# Fitting a helical minibinder to a Nocardia anti-sigma factor

This site on a Nocardia anti-sigma factor sets acidic side chains beside a patch of aromatic and aliphatic ones. A binder faces the problem of covering the greasy surface while leaving the neighboring charges with water or a polar partner.

Target sequence: MGKGENVFPSSSTRTNTIGVRVPAVYEQLIMLRALAETVALIADFGIDEVADIRLALDEVATALLQDAVPGSELDCAFSYDETTMDITVSAVTVSETGPDQRSFGWHIVSTLTDSVSTSTGPRDATAGGHPTVVQFRWSRGGADA

Starting binder, 63 residues: SKKPLLIAIMFREHLWGKASKARARRIIRRFFEKNNDDGLTKEEIEELVDIADDYVEKQMAKQ

Computed backbone of the complex, before any changes:
């Protein structure tokens, strides 16, 4: 294994991964919401948590779509095991600013999740914009508040 | 202080059409529980949620 670090280290249980790549258009939010709900149900989250996961994904995807390069795609990946749900949404954005972390949408994501982070890289001439990633995570029983 | 009430109202407005009334109220409650710089009690948070919910529902009903 190289010296690069995974964002989330491997656990002793197997991690299930599923992802989708869709056009970066608002019409595709229905697909992402449905997948998020389905994955969360398969991962055995409770009804309130499933709703939280779906809403957080919707807010993140909406924020990225507001700045998405026309004709680009969203890449949405779910990684989960018995205790965690980890979601990554990637876009190619027009600006380098990333999601507005002062927005109520961002505050909703931060409120609903155990953690959220974002990064935006330098302009990629091939992609026609800035690679932007948002990662957010839930831990079952990890929200001990 | 009027700052927490304004925040609660803006949250409720943002969630209009995105979440059910019950879920929106729960989200706002959780926000203040996690971000409680003002030292609000649980009773005070519930009061804020109630006032914001009532205000926004009345405003949306006029439209």
């Amino acid at each position: 294994m190289g010296k690069g670090e995974n964002v989330f280290p491997s656990s002793s249980t197997r991690t299930n991964t599923i992802g989708v790549r869709v056009p970066a258009v608002y019409e595709q939010l229905i697909m992402l919401r449905a997948l998020a709900e389905t994955v969360a149900l398969i991962a055995d989250f409770g009804i309130d948590e499933v709703a939280d996961i779906r809403l957080a994904l919707d807010e993140v995807a909406t924020a990225l779509l507001q700045d998405a390069v026309p004709g680009s795609e969203l890449d949405c990946a779910f990684s989960y095991d018995e205790t965690t749900m980890d979601i990554t949404v990637s876009a190619v954005t027009v600006s380098e600013t990333g999601p507005d972390q002062r927005s109520f949408g961002w505050h909703i994501v931060s409120t609903l999740t155990d953690s959220v982070s974002t990064s935006t890289g330098p302009r990629d001439a091939t992609a026609g914009g800035h690679p932007t990633v948002v990662q957010f995570r839930w831990s079952r029983g990890g929200a001990d508040a | 202080s009027k700052k927490p009430l304004l925040i609660a109202i803006m949250f409720r407005e943002h969630l209009w059409g995105k979440a059910s009334k019950a879920r929106a109220r729960r989200i706002i409650r959780r926000f203040f529980e996690k971000n409680n710089d003002d030292g609000l009690t649980k009773e005070e948070i519930e009061e804020l949620v109630d006032i914001a919910d009532d205000y926004v529902e009345k405003q949306m009903a006029k439209q």

All structures and effects on binding described here come from computation, and none has been measured.

The binder faces the site with its first two helices and the loop between them. Each candidate is made by editing the best design so far, and position numbers in edits always refer to the binder.

## I to L at position 27, R to Q at position 30

Changing I to L at position 27 and R to Q at position 30 puts this candidate far behind in the prediction. On the second helix, the original I27 rests against target L112, and R30 against target T111. The edited binder cannot be placed reliably, so its contacts are unknown and neither edit can be singled out.

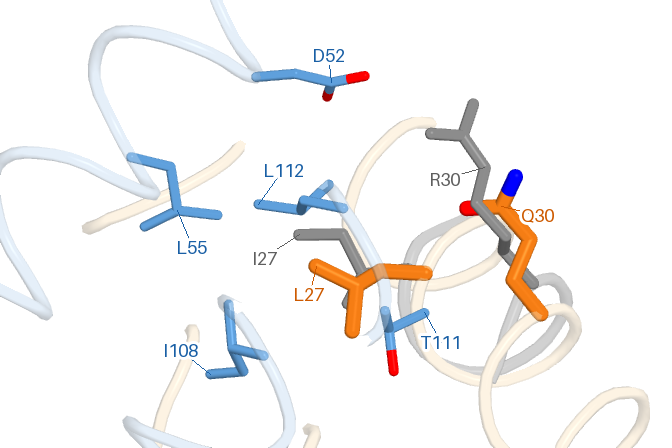
I to L at position 27 and R to Q at position 30 near target T111 and L112, with old side chains gray, new ones orange and target residues blue. Dashes in these pictures mark polar contacts in a single prediction; the discussion ignores those that don't recur across predictions.

## I to V at position 7, K to L at position 34

With I to V at position 7 and K to L at position 34, the candidate comes out about level. Either residue at position 7, on the first helix, only grazes target F104. On the second helix, L34 trades lysine's hydrogen bonds to the backbone of target T111 and T113 for packing against T111, suggesting that those bonds are replaceable. Neither edit is kept.

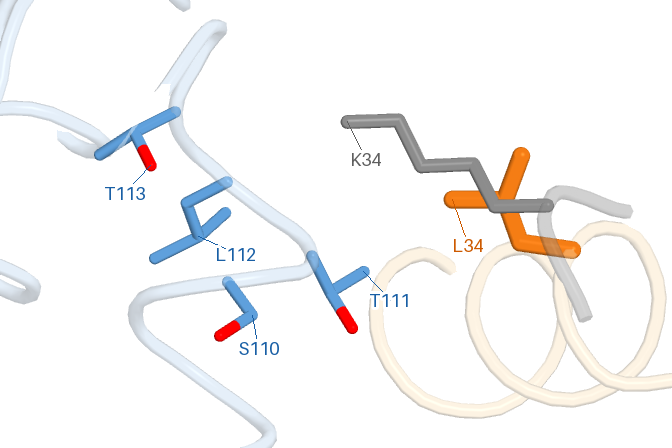
K to L at position 34, beside target T111 and T113.

## K to H at position 18

On its own, K to H at position 18 comes out far behind in the prediction. The binder's loop lysine forms a salt bridge with target E59, whereas histidine merely brushes target L55. Shorter and mostly uncharged at neutral pH, histidine probably lacks both the reach and the charge to replace it.

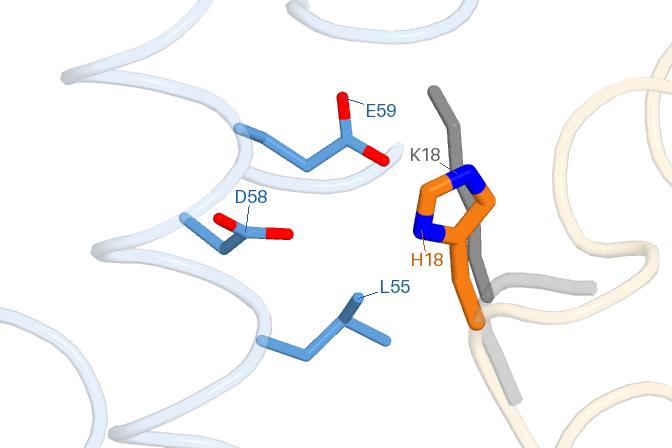
K to H at position 18, with target L55, D58 and E59.

## R to E at position 23

For R to E at position 23, the prediction hardly moves. The second-helix arginine lies against target A51, while glutamate brings a negative charge close to target D52. Binder R26 also gains contact with target D48, which may offset the repulsion. The edit is not retained.

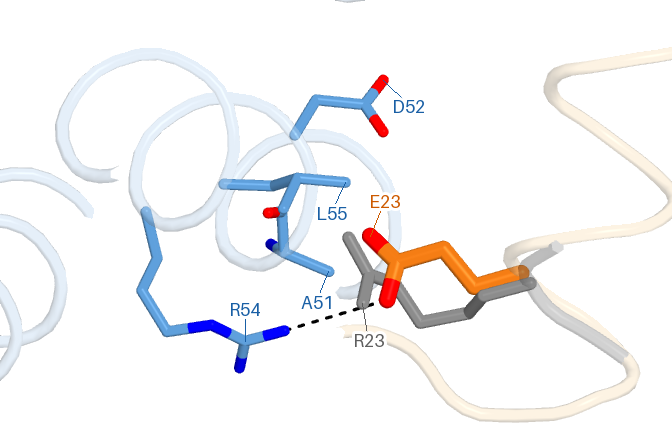
R to E at position 23, near target A51 and D52.

## I to L at position 7, R to W at position 23

Pairing I to L at position 7 with R to W at position 23 leaves the candidate behind in the prediction. L7 meets target F104 more fully, and W23 spreads beyond target A51 onto D48 and D52. Covering carboxylates with a large ring may deprive them of water, though the leucine could also be responsible.

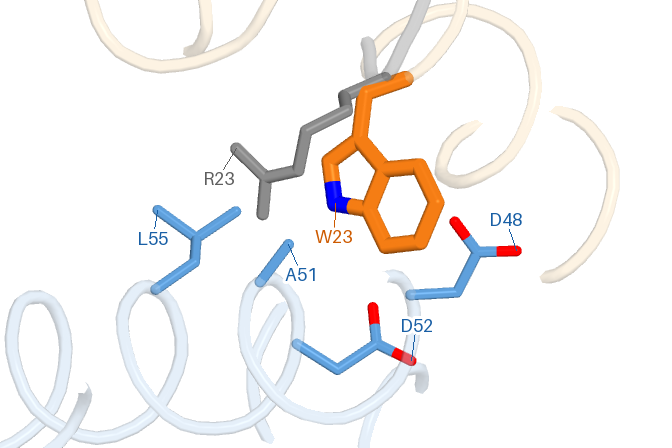
R to W at position 23, with target D48, A51 and D52.

## L to K at position 15, F to H at position 31

The candidate carrying L to K at position 15 and F to H at position 31 comes out far behind. Originally, L15 on the first helix contacts target I108, and F31 on the second contacts target H107. No dependable complex emerges afterward. Both edits put polar groups in place of nonpolar ones, plausibly making burial more costly.

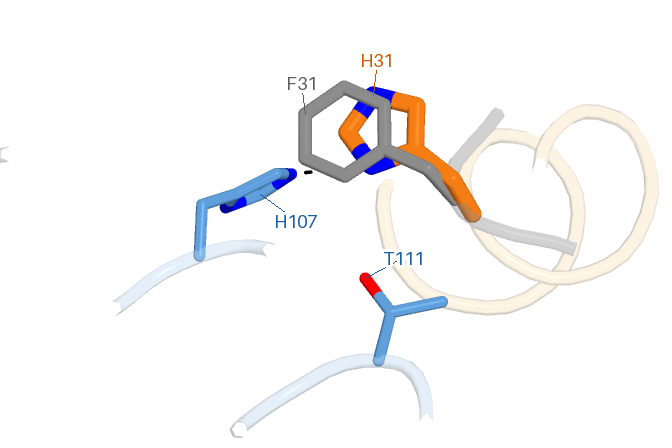
F to H at position 31, beside target H107 and T111.

## F to Y at position 11, K to D at position 18

Together, F to Y at position 11 and K to D at position 18 fall far behind in the prediction. F11, on the first helix, nestles among target F104, H107 and I108, where tyrosine would need room for a hydroxyl. Aspartate reverses the charge that pairs with target E59. Either could hurt, but the new arrangement is too uncertain to interpret.

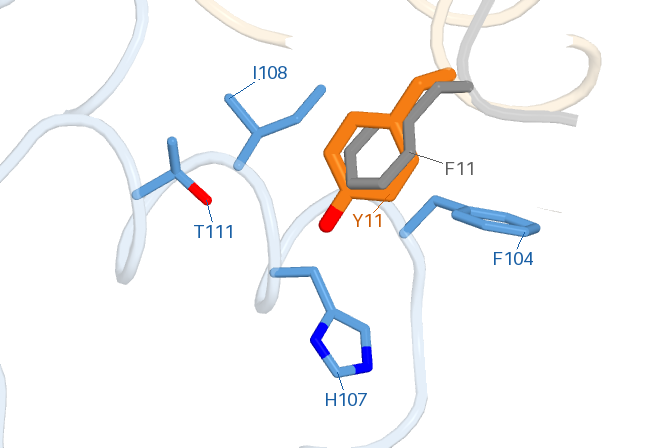
F to Y at position 11, among target F104, H107 and I108.

## L to I at position 15

Changing L to I at position 15 yields a candidate that comes out behind. Both isomers touch target I108, so the contacts do not explain the loss. Isoleucine branches nearer the backbone, which may suit the helix or the local fit less well.

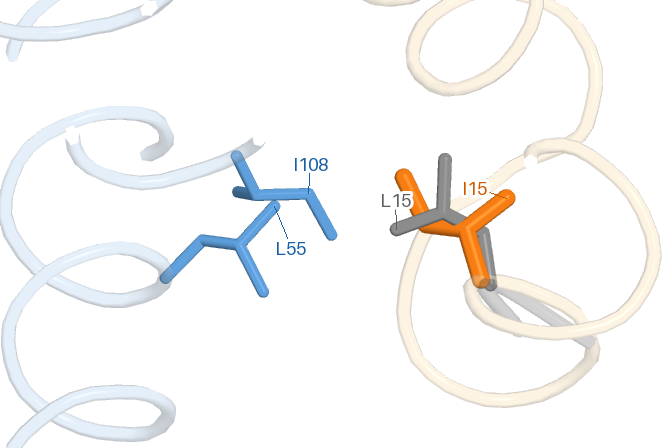
L to I at position 15, with target L55 and I108.

## F to Y at position 11, H to S at position 14

The prediction puts F to Y at position 11 with H to S at position 14 far behind. The first helix's H14 hydrogen-bonds to target E59 and leans on E59 and I108, a double role for which serine is probably too small. No trustworthy placement results. Both candidates with Y11 fare badly, but neither isolates it.

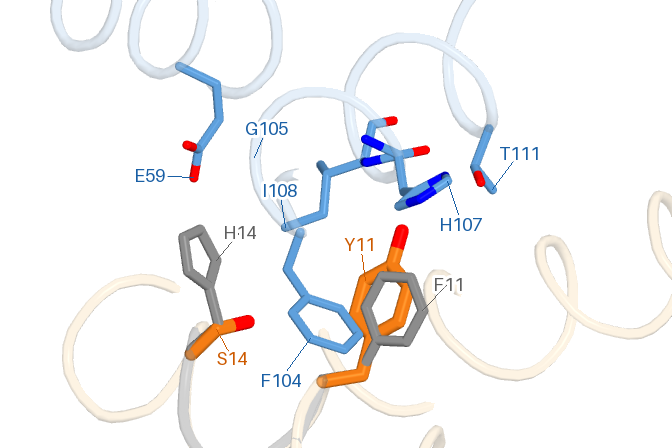
F to Y at position 11 and H to S at position 14, overlaid on the earlier design's pose near target E59, F104, H107 and I108.

## R to S at position 23

Shortening R to S at position 23 leaves the candidate about level with the best design so far. Arginine's contact with target A51 disappears, and serine finds no lasting partner. This suggests that the arginine adds little on balance in the starting design. Serine is not carried forward.

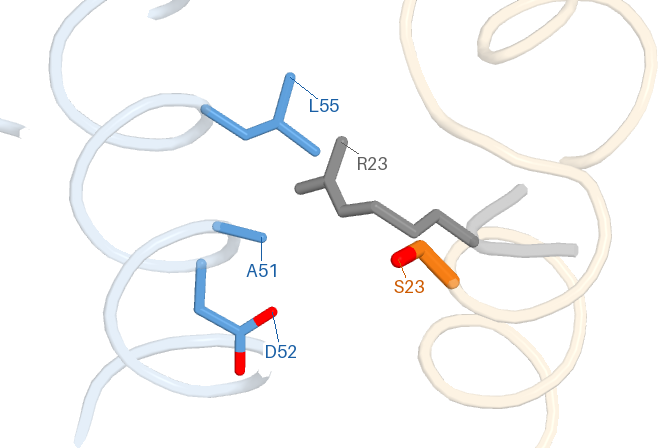
R to S at position 23, with target A51, D52 and L55.

## F to M at position 31

The edit F to M at position 31 comes out roughly even. Phenylalanine contacts target H107, and flexible methionine also reaches target I108 and T111. An aromatic ring therefore seems unnecessary here, although the wider contact brings no predicted gain. F31 stays.

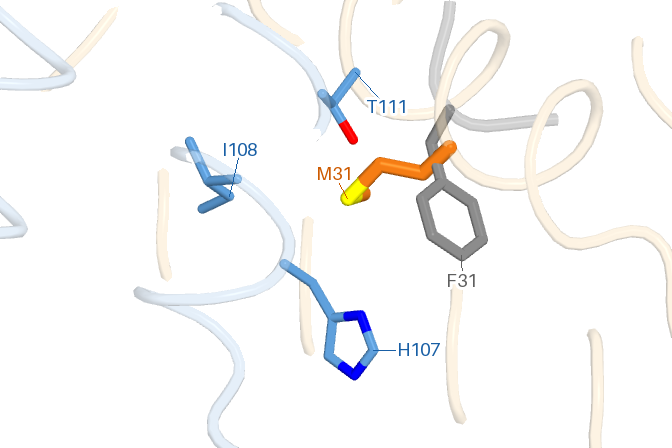
F to M at position 31, with target H107, I108 and T111.

## I to Q at position 7, I to A at position 27

Combining I to Q at position 7 with I to A at position 27 sends the candidate far behind in the prediction, and its position on the target becomes uncertain. Binder I7 only skims target F104, whereas I27 sits against target L112. Alanine could leave a gap there, making it the likelier cause, but a cost from the polar glutamine cannot be excluded.

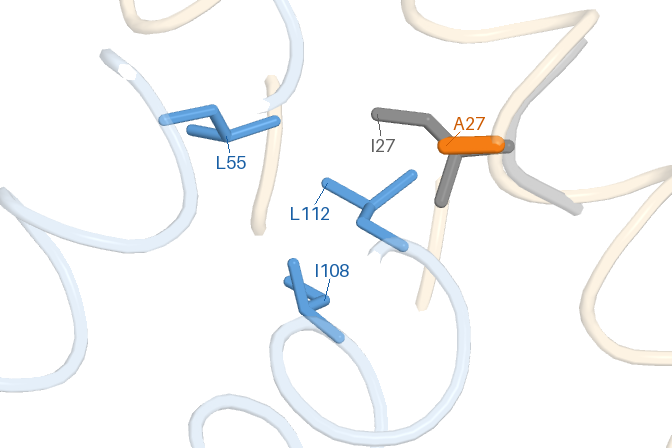
I to A at position 27, near target L55, I108 and L112.

## K to G at position 18, K to Y at position 34

With K to G at position 18 and K to Y at position 34, the candidate comes out far behind. The model is too unsure to supply new contacts. Glycine has no side chain to pair with target E59, and tyrosine replaces the amine that bonds to the backbone of target T111 and T113. Since editing K18 alone is already very costly, the missing salt bridge is a plausible cause, though tyrosine's bulk may contribute.

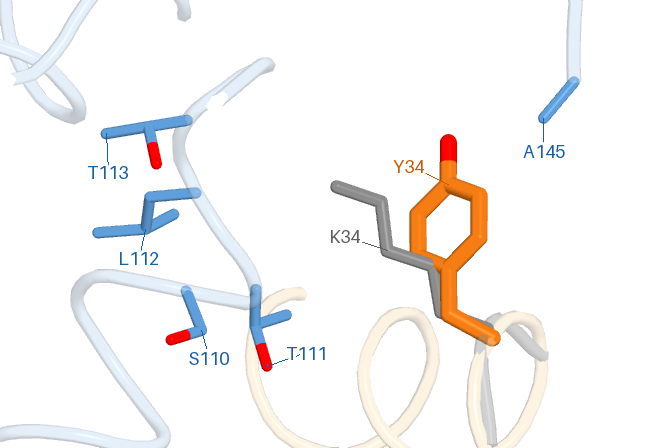
K to Y at position 34, overlaid on the earlier design's pose near target S110, T111 and T113.

## L to Y at position 15

The single edit L to Y at position 15 lands far behind in the prediction. Leucine fits against target I108, while the tyrosine variant settles into no convincing arrangement. Its larger, hydroxyl-bearing ring probably does not fit. Taken with the smaller loss from isoleucine, this points to a position that is sensitive to side-chain shape.

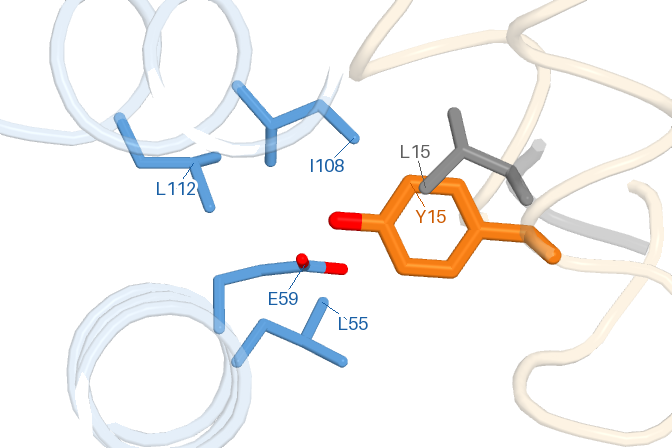
L to Y at position 15, with target L55, E59, I108 and L112.

## K to E at position 3, M to K at position 10

Changing K to E at position 3 and M to K at position 10 brings the candidate out ahead in the prediction. Both positions lie on the binder's first helix. Position 3 has no persistent target contact before or after, and K10 rests on target F104 just as methionine does, so the contacts do not explain the gain.

Lysine's hydrocarbon stem can cover an aromatic ring, and its charged tip can interact with the ring face. Glutamate near the start of a helix can also stabilize that helix. Either effect is possible, and neither edit is tested alone. Both are carried forward into the best design so far.

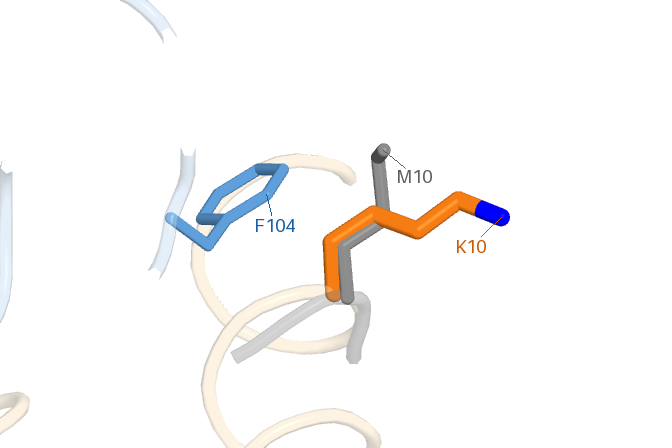
M to K at position 10, beside target F104.

## F to I at position 11, R to K at position 26

The candidate with F to I at position 11 and R to K at position 26 comes out behind. Binder I11 keeps contact with target F104 but loses H107 and I108. On the second helix, the salt bridge from position 26 moves from target D52 to D48. Reduced coverage of the nonpolar patch is a reasonable explanation, although the shifted charge pair may matter too.

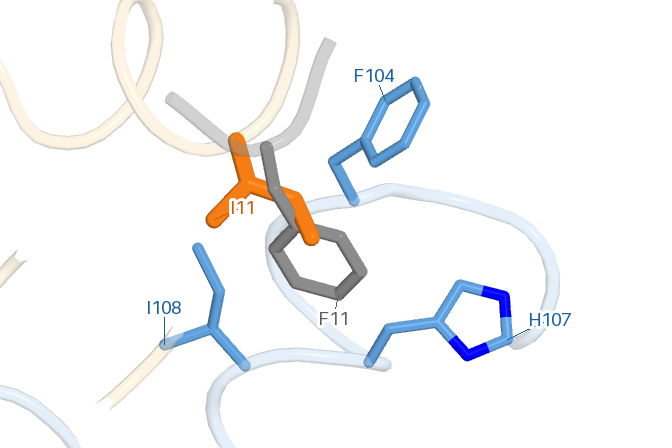
F to I at position 11, with target F104, H107 and I108.

## R to A at position 30, F to Y at position 31

After R to A at position 30 and F to Y at position 31, the prediction is essentially unchanged. In the best design so far, R30 lies along target T111 and hydrogen-bonds to its backbone; alanine scarcely reaches that residue. Y31 preserves the contact with target H107. Both positions appear tolerant, unless a gain at one masks a loss at the other. Neither edit is adopted.

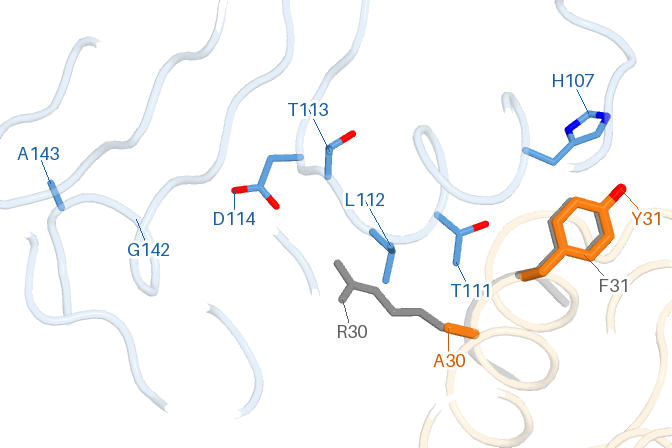
R to A at position 30 and F to Y at position 31, near target H107 and T111.

## R to Q at position 23

The edit R to Q at position 23 comes out ahead in the prediction. In the design carrying E3 and K10, R23 touches target A51 and also forms salt bridges with target D48 and D52. Glutamine gives up those bridges, keeps the A51 contact, and hydrogen-bonds to both the A51 backbone and D52. Binder R26 gains contact with target D48 as well.

A compact amide may fit this spot more precisely than a long, mobile arginine, and cost less to remove from water. The added R26 contact also appears with glutamate at position 23, without a gain, so it may not suffice alone. Q23 is kept.

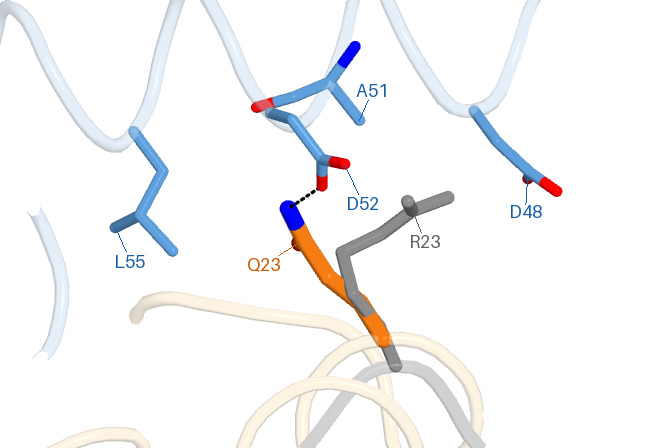
R to Q at position 23, with target D48, A51 and D52.

## The design with E3, K10 and Q23

The best design overall combines K to E at position 3, M to K at position 10 and R to Q at position 23. It comes out far ahead of the starting binder in the prediction, and its interface is modelled with confidence.

Final sequence: SKEPLLIAIKFREHLWGKASKAQARRIIRRFFEKNNDDGLTKEEIEELVDIADDYVEKQMAKQ

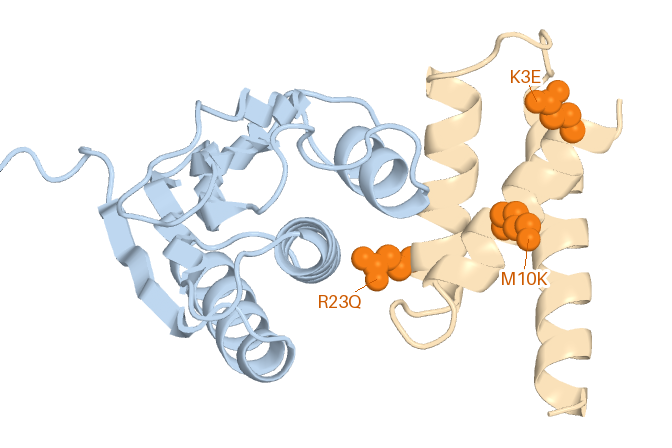
The whole final complex, with the target pale blue, the binder pale orange and the side chains that differ from the start as orange spheres.

## What this target wants from a binder

The predictions favor a closely fitted nonpolar center. Binder L15, against target L55 and I108, has the most direct support, since even its isomer falls behind. F11 covers target F104, H107 and I108, and I27 meets target L112. Every candidate altering either of these two loses ground, though always alongside another edit. Preserving their shapes is the safer choice.

Beside that center, the predictions favor polar partners for the target's acids. Target E59 calls for a long, positive side chain at binder position 18, supplied by lysine. Binder H14 adds a hydrogen bond whose separate value is untested. Near target A51 and D52, glutamine is the preferred residue among those tried at position 23, with binder R26 providing the salt bridge to D52. K10 against target F104 is favored together with binder E3.

Binder positions 30, 31 and 34 appear to allow more variety, with methionine an even substitute at 31. The predictions argue against removing the charge at position 18, putting a bulky ring or an early branch at position 15, and adding contact merely for its own sake.